# Fitting a helical minibinder to ferredoxin

The binder covers a patch of ferredoxin where short helices and cysteine-bearing loops meet. Valine and proline side chains provide a nonpolar surface, with acidic residues around it. The binder, a 93-residue miniprotein, lays its first two helices against this patch.

Target sequence: MAFVITLPCVGVKDGACAEVCPADCIETTDAADQYFIDPERCIDCDVCVTVCPVDAIYRETEVPEEWESFTARNAAFFTPEESQ

Starting binder sequence: SLSPELVERIAEKIVRLAERQNDPAFFLDIVEMSADIVRSDFLVREFANVADRRRDQAKYLPKMIRASRRLATLRFSADARRRLEAVRRRVQQ

In silico complex, binder last:
């Protein structure tokens, strides 16, 4: 189980979450419009939730229905290899 | 549960973040919200330092009260508890 960065991060990209993540599993690029959490490396510690100024981060099972696509969006950031 | 070593590493990261942002309100909110996860004597000592430096700035008082109240429900070393109690006496009385 992991955490997911959702819509409120888009266009903000504060970065506090990445700074405090003890697993260093929260990443972005200059081209990306948000930060992403790697569900494989996430240790389920909740700390990123407490530091996000726009409350963008949810436990995977608690992501609002309207933002469910963000679960896949976070994971896809870390799976680049195949035909892309 | 996080290991003690990991908890202290997170506490240090939080303090560095707060120093970079230079935003006491943000720091006080993080202390309140993360205290149950990041049970660190170091974080409590830094909270006490901030609360002392800002003790005469009324705009931070509500956040100091909330953070100190949350920390009071948790267990810390005797030194950290003494520092926390000093803050609580000032902000409650």
């Amino acid at each position: 189980m992991a955490f997911v960065i959702t819509l409120p991060c888009v266009g903000v990209k504060d970065g506090a979450c990445a700074e405090v993540c003890p697993a260093d599993c929260i990443e972005t690029t200059d081209a990306a419009d948000q930060y992403f959490i790697d569900p494989e490396r996430c240790i389920d510690c909740d700390v990123c939730v407490t530091v996000c100024p726009v409350d963008a981060i949810y436990r995977e099972t608690e992501v609002p229905e309207e933002w469910e696509s963000f679960t896949a969006r976070n994971a896809a950031f870390f799976t680049p290899e195949e035909s892309q | 549960s996080l290991s003690p070593e990991l908890v202290e590493r997170i506490a240090e990261k939080i303090v560095r973040l707060a120093e970079r942002q230079n935003d006491p309100a943000f720091f006080l909110d993080i202390v309140e919200m993360s205290a149950d996860i990041v049970r660190s004597d170091f974080l409590v000592r830094e909270f006490a330092n901030v609360a002392d430096r800002r003790r005469d700035q009324a705009k931070y008082l509500p956040k100091m009260i909330r953070a100190s109240r949350r920390l009071a429900t948790l267990r810390f070393s005797a030194d950290a508890r003494r520092r926390l109690e000093a803050v609580r006496r000032r902000v409650q009385q």

All structures and effects on binding described here are computed, not measured. Each candidate is made from the best design so far, called the baseline, and compared with it. Ferredoxin residues are always marked as the target's, and all others belong to the binder.

## 1. Ile10Leu + Arg20Ile

This pair of changes is predicted to weaken binding. In the baseline's first helix, Ile10 rests on target Pro22 and Val47, while Arg20 forms a salt bridge with target Glu19. Leucine reshapes the nonpolar contact, and isoleucine cannot supply the charge. Either could matter, but the candidate cannot be placed reliably on the target, so its contacts are unknown. Neither change is kept.

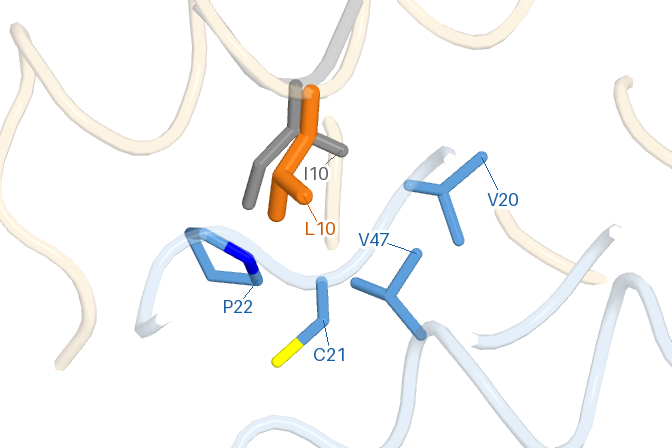
Ile10Leu is overlaid on the baseline pose, with the old side chain gray, the new one orange, and target Val20, Cys21, Pro22 and Val47 blue. In every panel, a dashed line is a polar contact in that particular model; the discussion ignores those that don't recur across predictions.

## 2. Arg9Lys + Lys13Gln

The predicted effect is strongly negative. In the baseline, Arg9 donates a hydrogen bond to the backbone of target Pro22, and Lys13 lies against target Val20. The candidate has no dependable modelled position. Shortening one basic side chain and neutralizing another plausibly suits this acidic surface poorly, though the two effects cannot be separated.

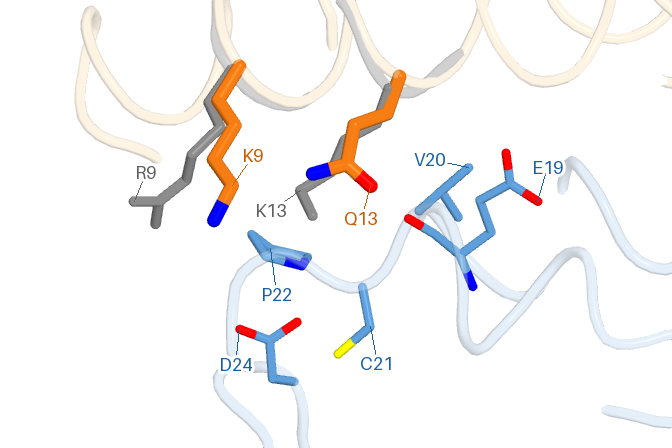
Arg9Lys and Lys13Gln are overlaid on the baseline pose near target Glu19, Val20, Pro22 and Asp24.

## 3. Leu6Ile + Ile37Tyr

Together these changes are predicted to strengthen binding greatly. Ile6, in the first helix, keeps leucine's contact with target Pro22 and also reaches target Ile43. In the second helix, Tyr37 still touches target Asp46, adds target Val47 and forms a hydrogen bond to target Thr50.

Nearby, Arg9, Ile10 and Lys13 gain packing against target Pro22, Cys45 and Cys21, respectively, suggesting that the first helix sits more snugly. This comparison alone cannot say which change is responsible. Both enter the baseline.

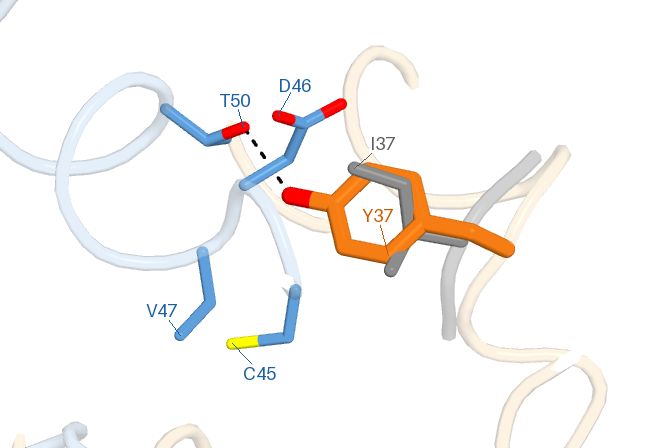
Ile37Tyr is shown with target Cys45, Asp46, Val47 and Thr50.

## 4. Ile30Arg

Arginine here is predicted to be highly deleterious. Ile30, in the second helix, lies against target Thr50 and Val51, whose methyl groups suit a hydrocarbon partner. No trustworthy complex emerges for the candidate, but a long, charged side chain would probably be costly to bury there. Ile30 stays.

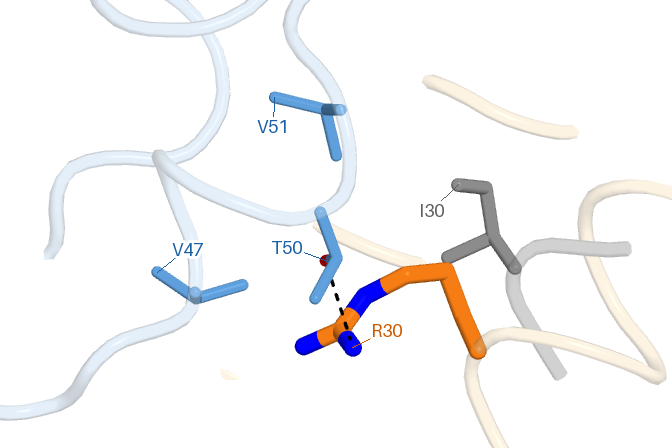
Ile30Arg is shown with target Val47, Thr50 and Val51.

## 5. Ile30Phe

The change has a negative predicted effect. Phe30 makes no consistent contact with the target, giving up isoleucine's hold on target Thr50 and Val51. Phe26 now touches target Thr50, but Met33 loses it, and Tyr37 no longer packs against target Asp46 and Val47. Nonpolar character alone seems insufficient at position 30, where a bulky ring may unsettle the second helix.

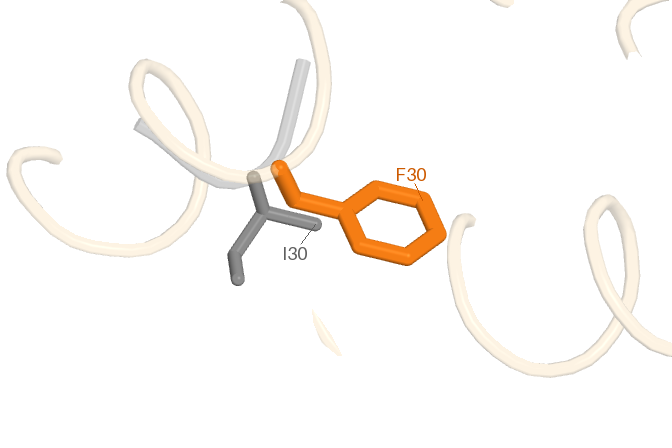
Ile30Phe is shown with the old binder overlaid on the new pose and no target residue near enough to draw.

## 6. Leu2Tyr + Tyr37Leu

Binding is predicted to weaken. In the loop before the first helix, Tyr2 retains leucine's contact with target Cys45, adds target Ile43 and hydrogen-bonds to the backbone of target Ile43 and Asp44. Leu37 touches target Cys45 in place of target Asp46, Val47 and Thr50. Elsewhere, Ile10 loses target Cys45 and Lys13 gains target Glu19. The losses around position 37 may outweigh the new bonds, or Tyr2 may carry a cost of its own. The baseline stands.

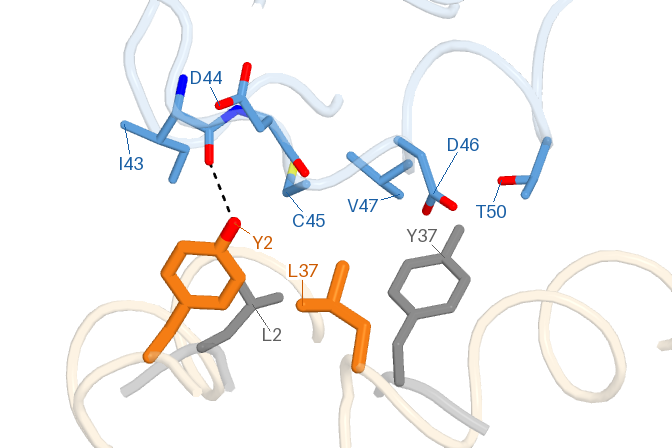
Leu2Tyr and Tyr37Leu appear with target Ile43, Asp44, Cys45, Asp46, Val47 and Thr50.

## 7. Gln21Arg + Met33Arg

The predicted effect is positive. Gln21 has no stable partner on the target, whereas Arg21 reaches from the first helix to form a salt bridge with target Asp14. Arg33 preserves methionine's packing against target Thr50 and adds a hydrogen bond to that residue's backbone.

Arginine plausibly suits these sites because its hydrocarbon stem can pack while its charged tip finds oxygen atoms. The benefit cannot be assigned to either change alone, and both are carried forward.

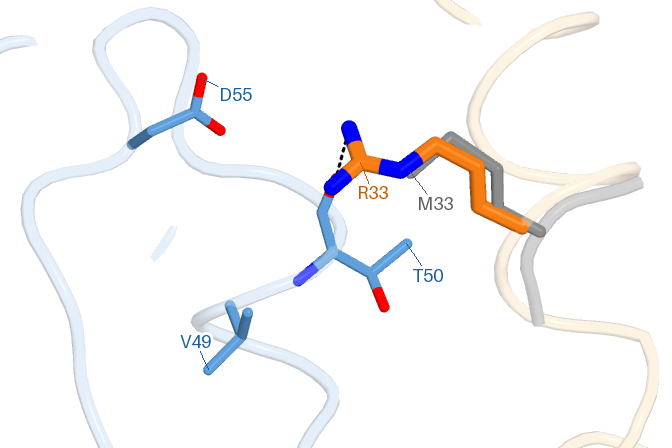
Met33Arg is shown with target Val49, Thr50 and Asp55.

## 8. Leu2Tyr + Arg9Ile

This combination is predicted to be deleterious. Tyr2 again extends the loop's packing to target Ile43, and here bonds to the backbone of target Ile43, Asp44 and Cys45. Ile9 still touches target Pro22, but lacks arginine's hydrogen bond to it and the salt bridge to target Asp24 seen in this baseline. Losing those polar contacts is a reasonable explanation, although Tyr2 may share the blame.

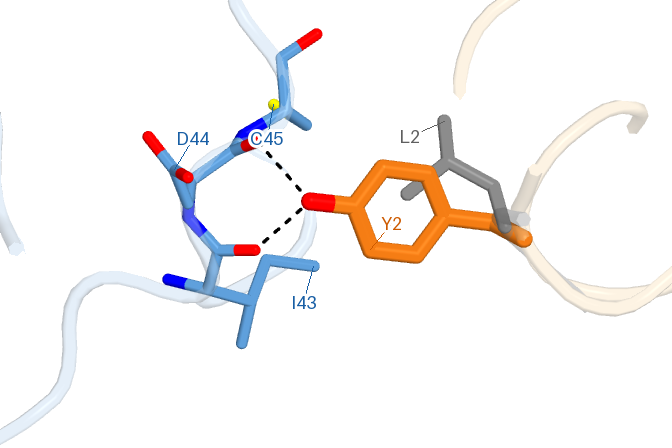
Leu2Tyr is shown beside target Ile43, Asp44 and Cys45.

## 9. Ile10Thr

Threonine is predicted to weaken binding. Ile10 spans target Pro22, Cys45 and Val47, but Thr10 reaches only the valine. A new contact between binder Ile14 and target Val20 apparently does not compensate. Threonine branches as isoleucine does, so its smaller size and polar hydroxyl are the likely drawbacks on this nonpolar surface.

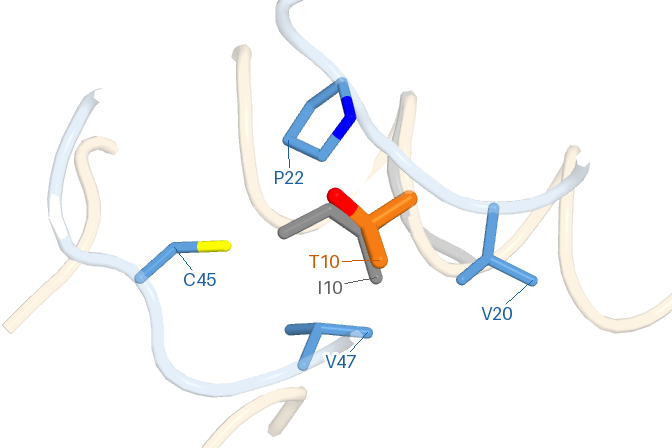
Ile10Thr appears among target Val20, Pro22, Cys45 and Val47.

## 10. Ile6Thr + Arg21Pro

A large negative effect is predicted. The baseline has Ile6 against target Pro22 and Arg21 paired with target Asp14, while the candidate's placement is too uncertain to interpret. Threonine offers less nonpolar surface, and proline both removes the charge and tends to disrupt a helix. Any of these could contribute, and both changes are dropped.

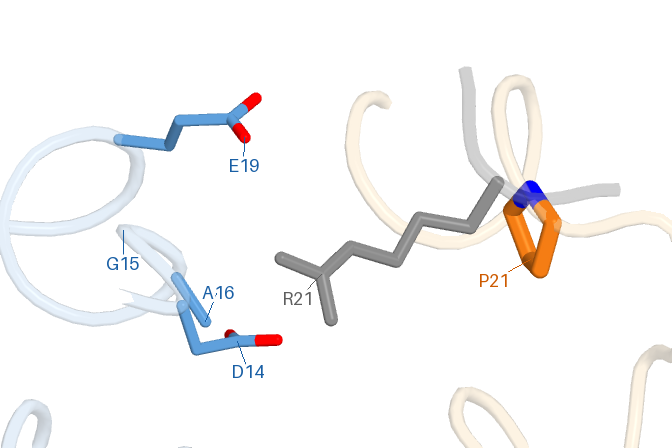
Arg21Pro is overlaid on the baseline pose near target Asp14, Gly15, Ala16 and Glu19.

## 11. Leu2Phe

This change is predicted to be neutral. Phe2 keeps the contact with target Cys45 and adds target Ile43, while Ile6 loses its contact with target Pro22. The gain and loss may cancel, or this loop position may simply contribute little. The baseline retains Leu2.

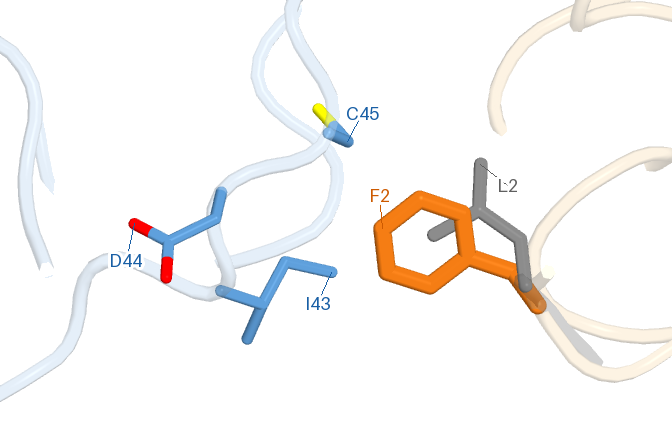
Leu2Phe is shown beside target Ile43, Asp44 and Cys45.

## 12. Lys13Asp + Arg20Asn

The pair is predicted to weaken binding sharply. In the baseline, Lys13 runs along target Val20, Cys21 and Pro22 and forms a salt bridge with target Asp24. Asp13 keeps only the valine contact and brings a negative charge to an acidic surface. Asn20 merely grazes target Glu19, arginine's salt-bridge partner. Although Arg33 gains a bridge to target Asp55, the first helix's poorer charge match probably dominates.

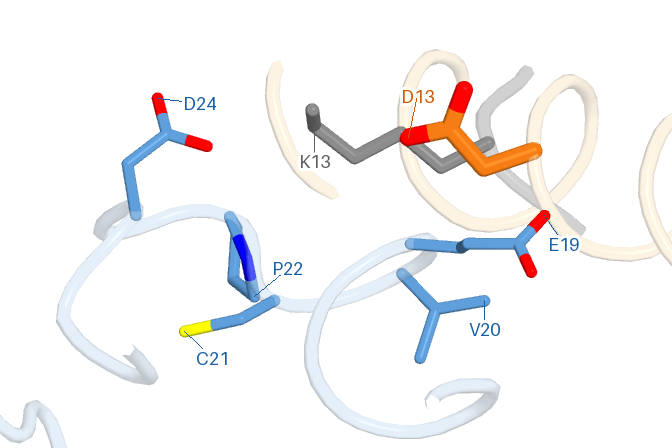
Lys13Asp appears with target Glu19, Val20, Cys21, Pro22 and Asp24.

## 13. Ile30Leu

Predicted binding is essentially unchanged. Ile30 touches target Val51 in this baseline, and Leu30 touches both target Thr50 and Val51. Taken with the arginine and phenylalanine candidates, this suggests that position 30 suits a medium-sized aliphatic side chain, with some freedom in its branching. Ile30 is retained.

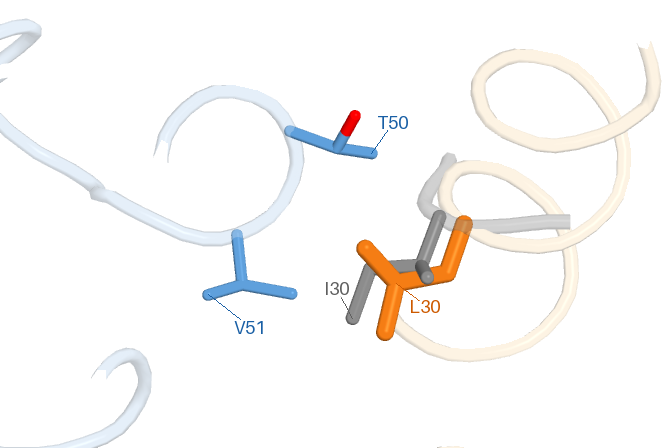
Ile30Leu is shown against target Thr50 and Val51.

## 14. Leu17Arg + Arg33Ala

These changes are predicted to be strongly deleterious. Leu17, in the first helix, covers target Ala16, Glu19 and Val20. Arg17 loses the valine and forms salt bridges with target Asp14 and Glu19, but Arg21 loses its own bridge to target Asp14. Ala33 scarcely reaches target Thr50 and gives up the backbone hydrogen bond, while Phe26 gains contact with target Val51.

Arg17 may largely be competing for a partner already engaged, while the second helix loses support. Their separate costs are unknown.

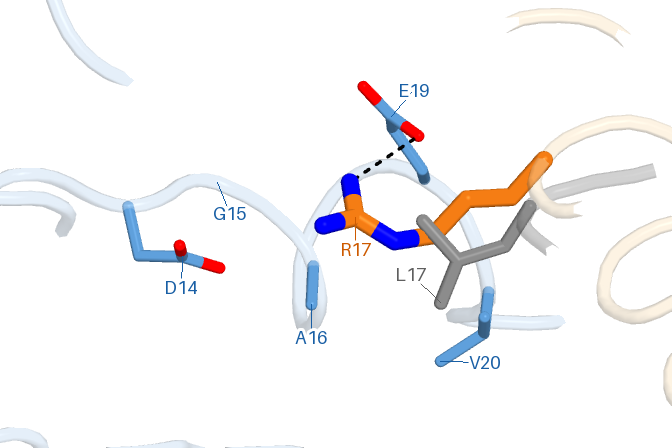
Leu17Arg appears with target Asp14, Gly15, Ala16, Glu19 and Val20.

## 15. Tyr37Ile

Returning to isoleucine is predicted to be beneficial. Ile37 keeps the contact with target Asp46 but gives up tyrosine's packing against target Val47 and hydrogen bond to target Thr50. In exchange, Arg33 gains a salt bridge with target Asp55, and Ser34 settles against target Thr50. Arg9 loses its bridge to target Asp24, and Ile10 and Lys13 lose target Cys45 and Pro22, respectively.

The smaller side chain may let the second helix seat better, though these mixed contacts do not fully explain the gain. The result also points to Leu6Ile as the likely source of the benefit in candidate 3, with the caution that positions 21 and 33 have since changed. This candidate becomes the baseline.

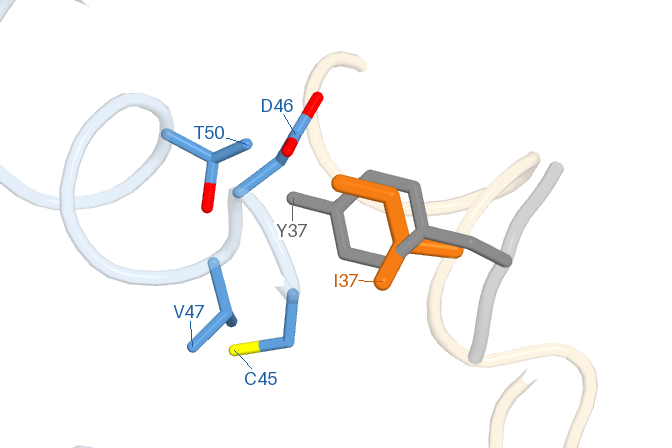
Tyr37Ile is shown with target Cys45, Asp46, Val47 and Thr50.

## 16. Leu17Val

The predicted effect is negative. Leu17 touches target Ala16 and Glu19, whereas the shorter Val17 reaches only the glutamate. Arg21 and Phe26 take up contact with target Ala16, and Arg33 bonds to the backbone of target Thr50, but these adjustments seem not to replace leucine's reach. Leu17 stays.

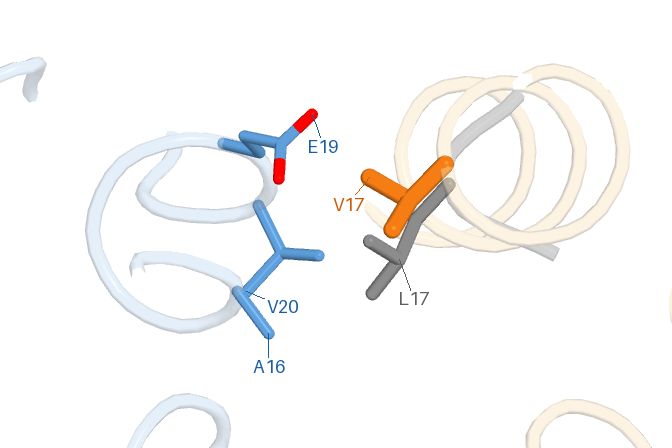
Leu17Val appears with target Ala16, Glu19 and Val20.

## 17. Ile10Val + Leu17Val

Shortening both side chains is predicted to weaken binding. Val10 retains target Pro22 and Val47, while Val17 again misses target Ala16. Ile6 also loses target Ile43, and Lys13 loses target Cys21. Because Leu17Val is unfavorable by itself, the result does not establish a cost for Val10. Neither change is kept.

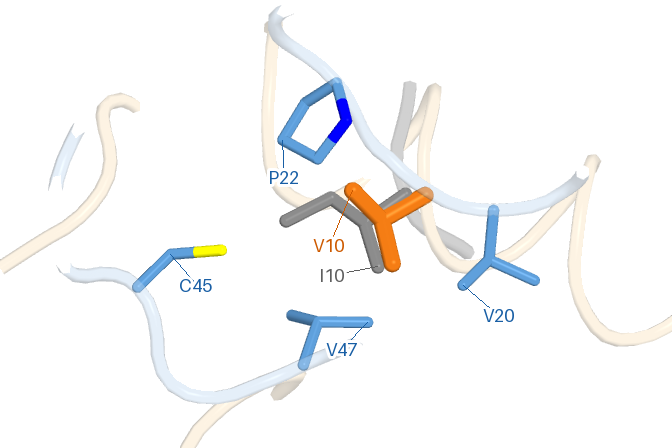
Ile10Val is shown among target Val20, Pro22, Cys45 and Val47.

## What ferredoxin wants from a binder

The best design overall is candidate 15. It differs from the start by Leu6Ile + Gln21Arg + Met33Arg and is predicted to bind far better, with a confidently modelled interface.

Final binder sequence: SLSPEIVERIAEKIVRLAERRNDPAFFLDIVERSADIVRSDFLVREFANVADRRRDQAKYLPKMIRASRRLATLRFSADARRRLEAVRRRVQQ

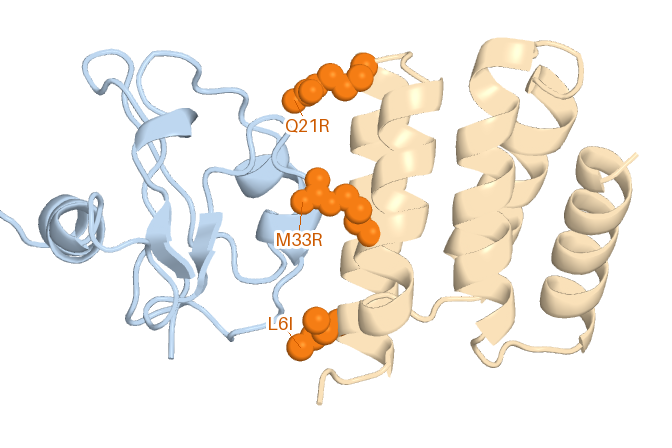
The final complex shows ferredoxin in pale blue and the binder in pale orange, with side chains that differ from the start as orange spheres.

The predictions favor aliphatic side chains of well-matched size across the interface. On the first helix, Ile6 and Ile10 cover target Pro22, Ile43 and Val47, and Leu17 reaches target Ala16. On the second, isoleucine or leucine at position 30 meets target Val51, and Ile37 lies against target Asp46. Position 2 accepts leucine or phenylalanine.

Around these contacts, the predictions favor long, positively charged side chains. Lys13, Arg20, Arg21 and Arg33 pair with target Asp24, Glu19, Asp14 and Asp55, respectively, and Arg9 bonds to the backbone of target Pro22. The evidence comes from paired changes, so it supports the pattern more firmly than any one residue.

The same predictions argue against removing or reversing those charges, and against threonine at position 10, valine at 17, arginine or phenylalanine at 30, and tyrosine in place of isoleucine at 37. Extra hydrogen bonds alone do not ensure a predicted gain on this surface, where the favored design combines close nonpolar packing with a positively charged border.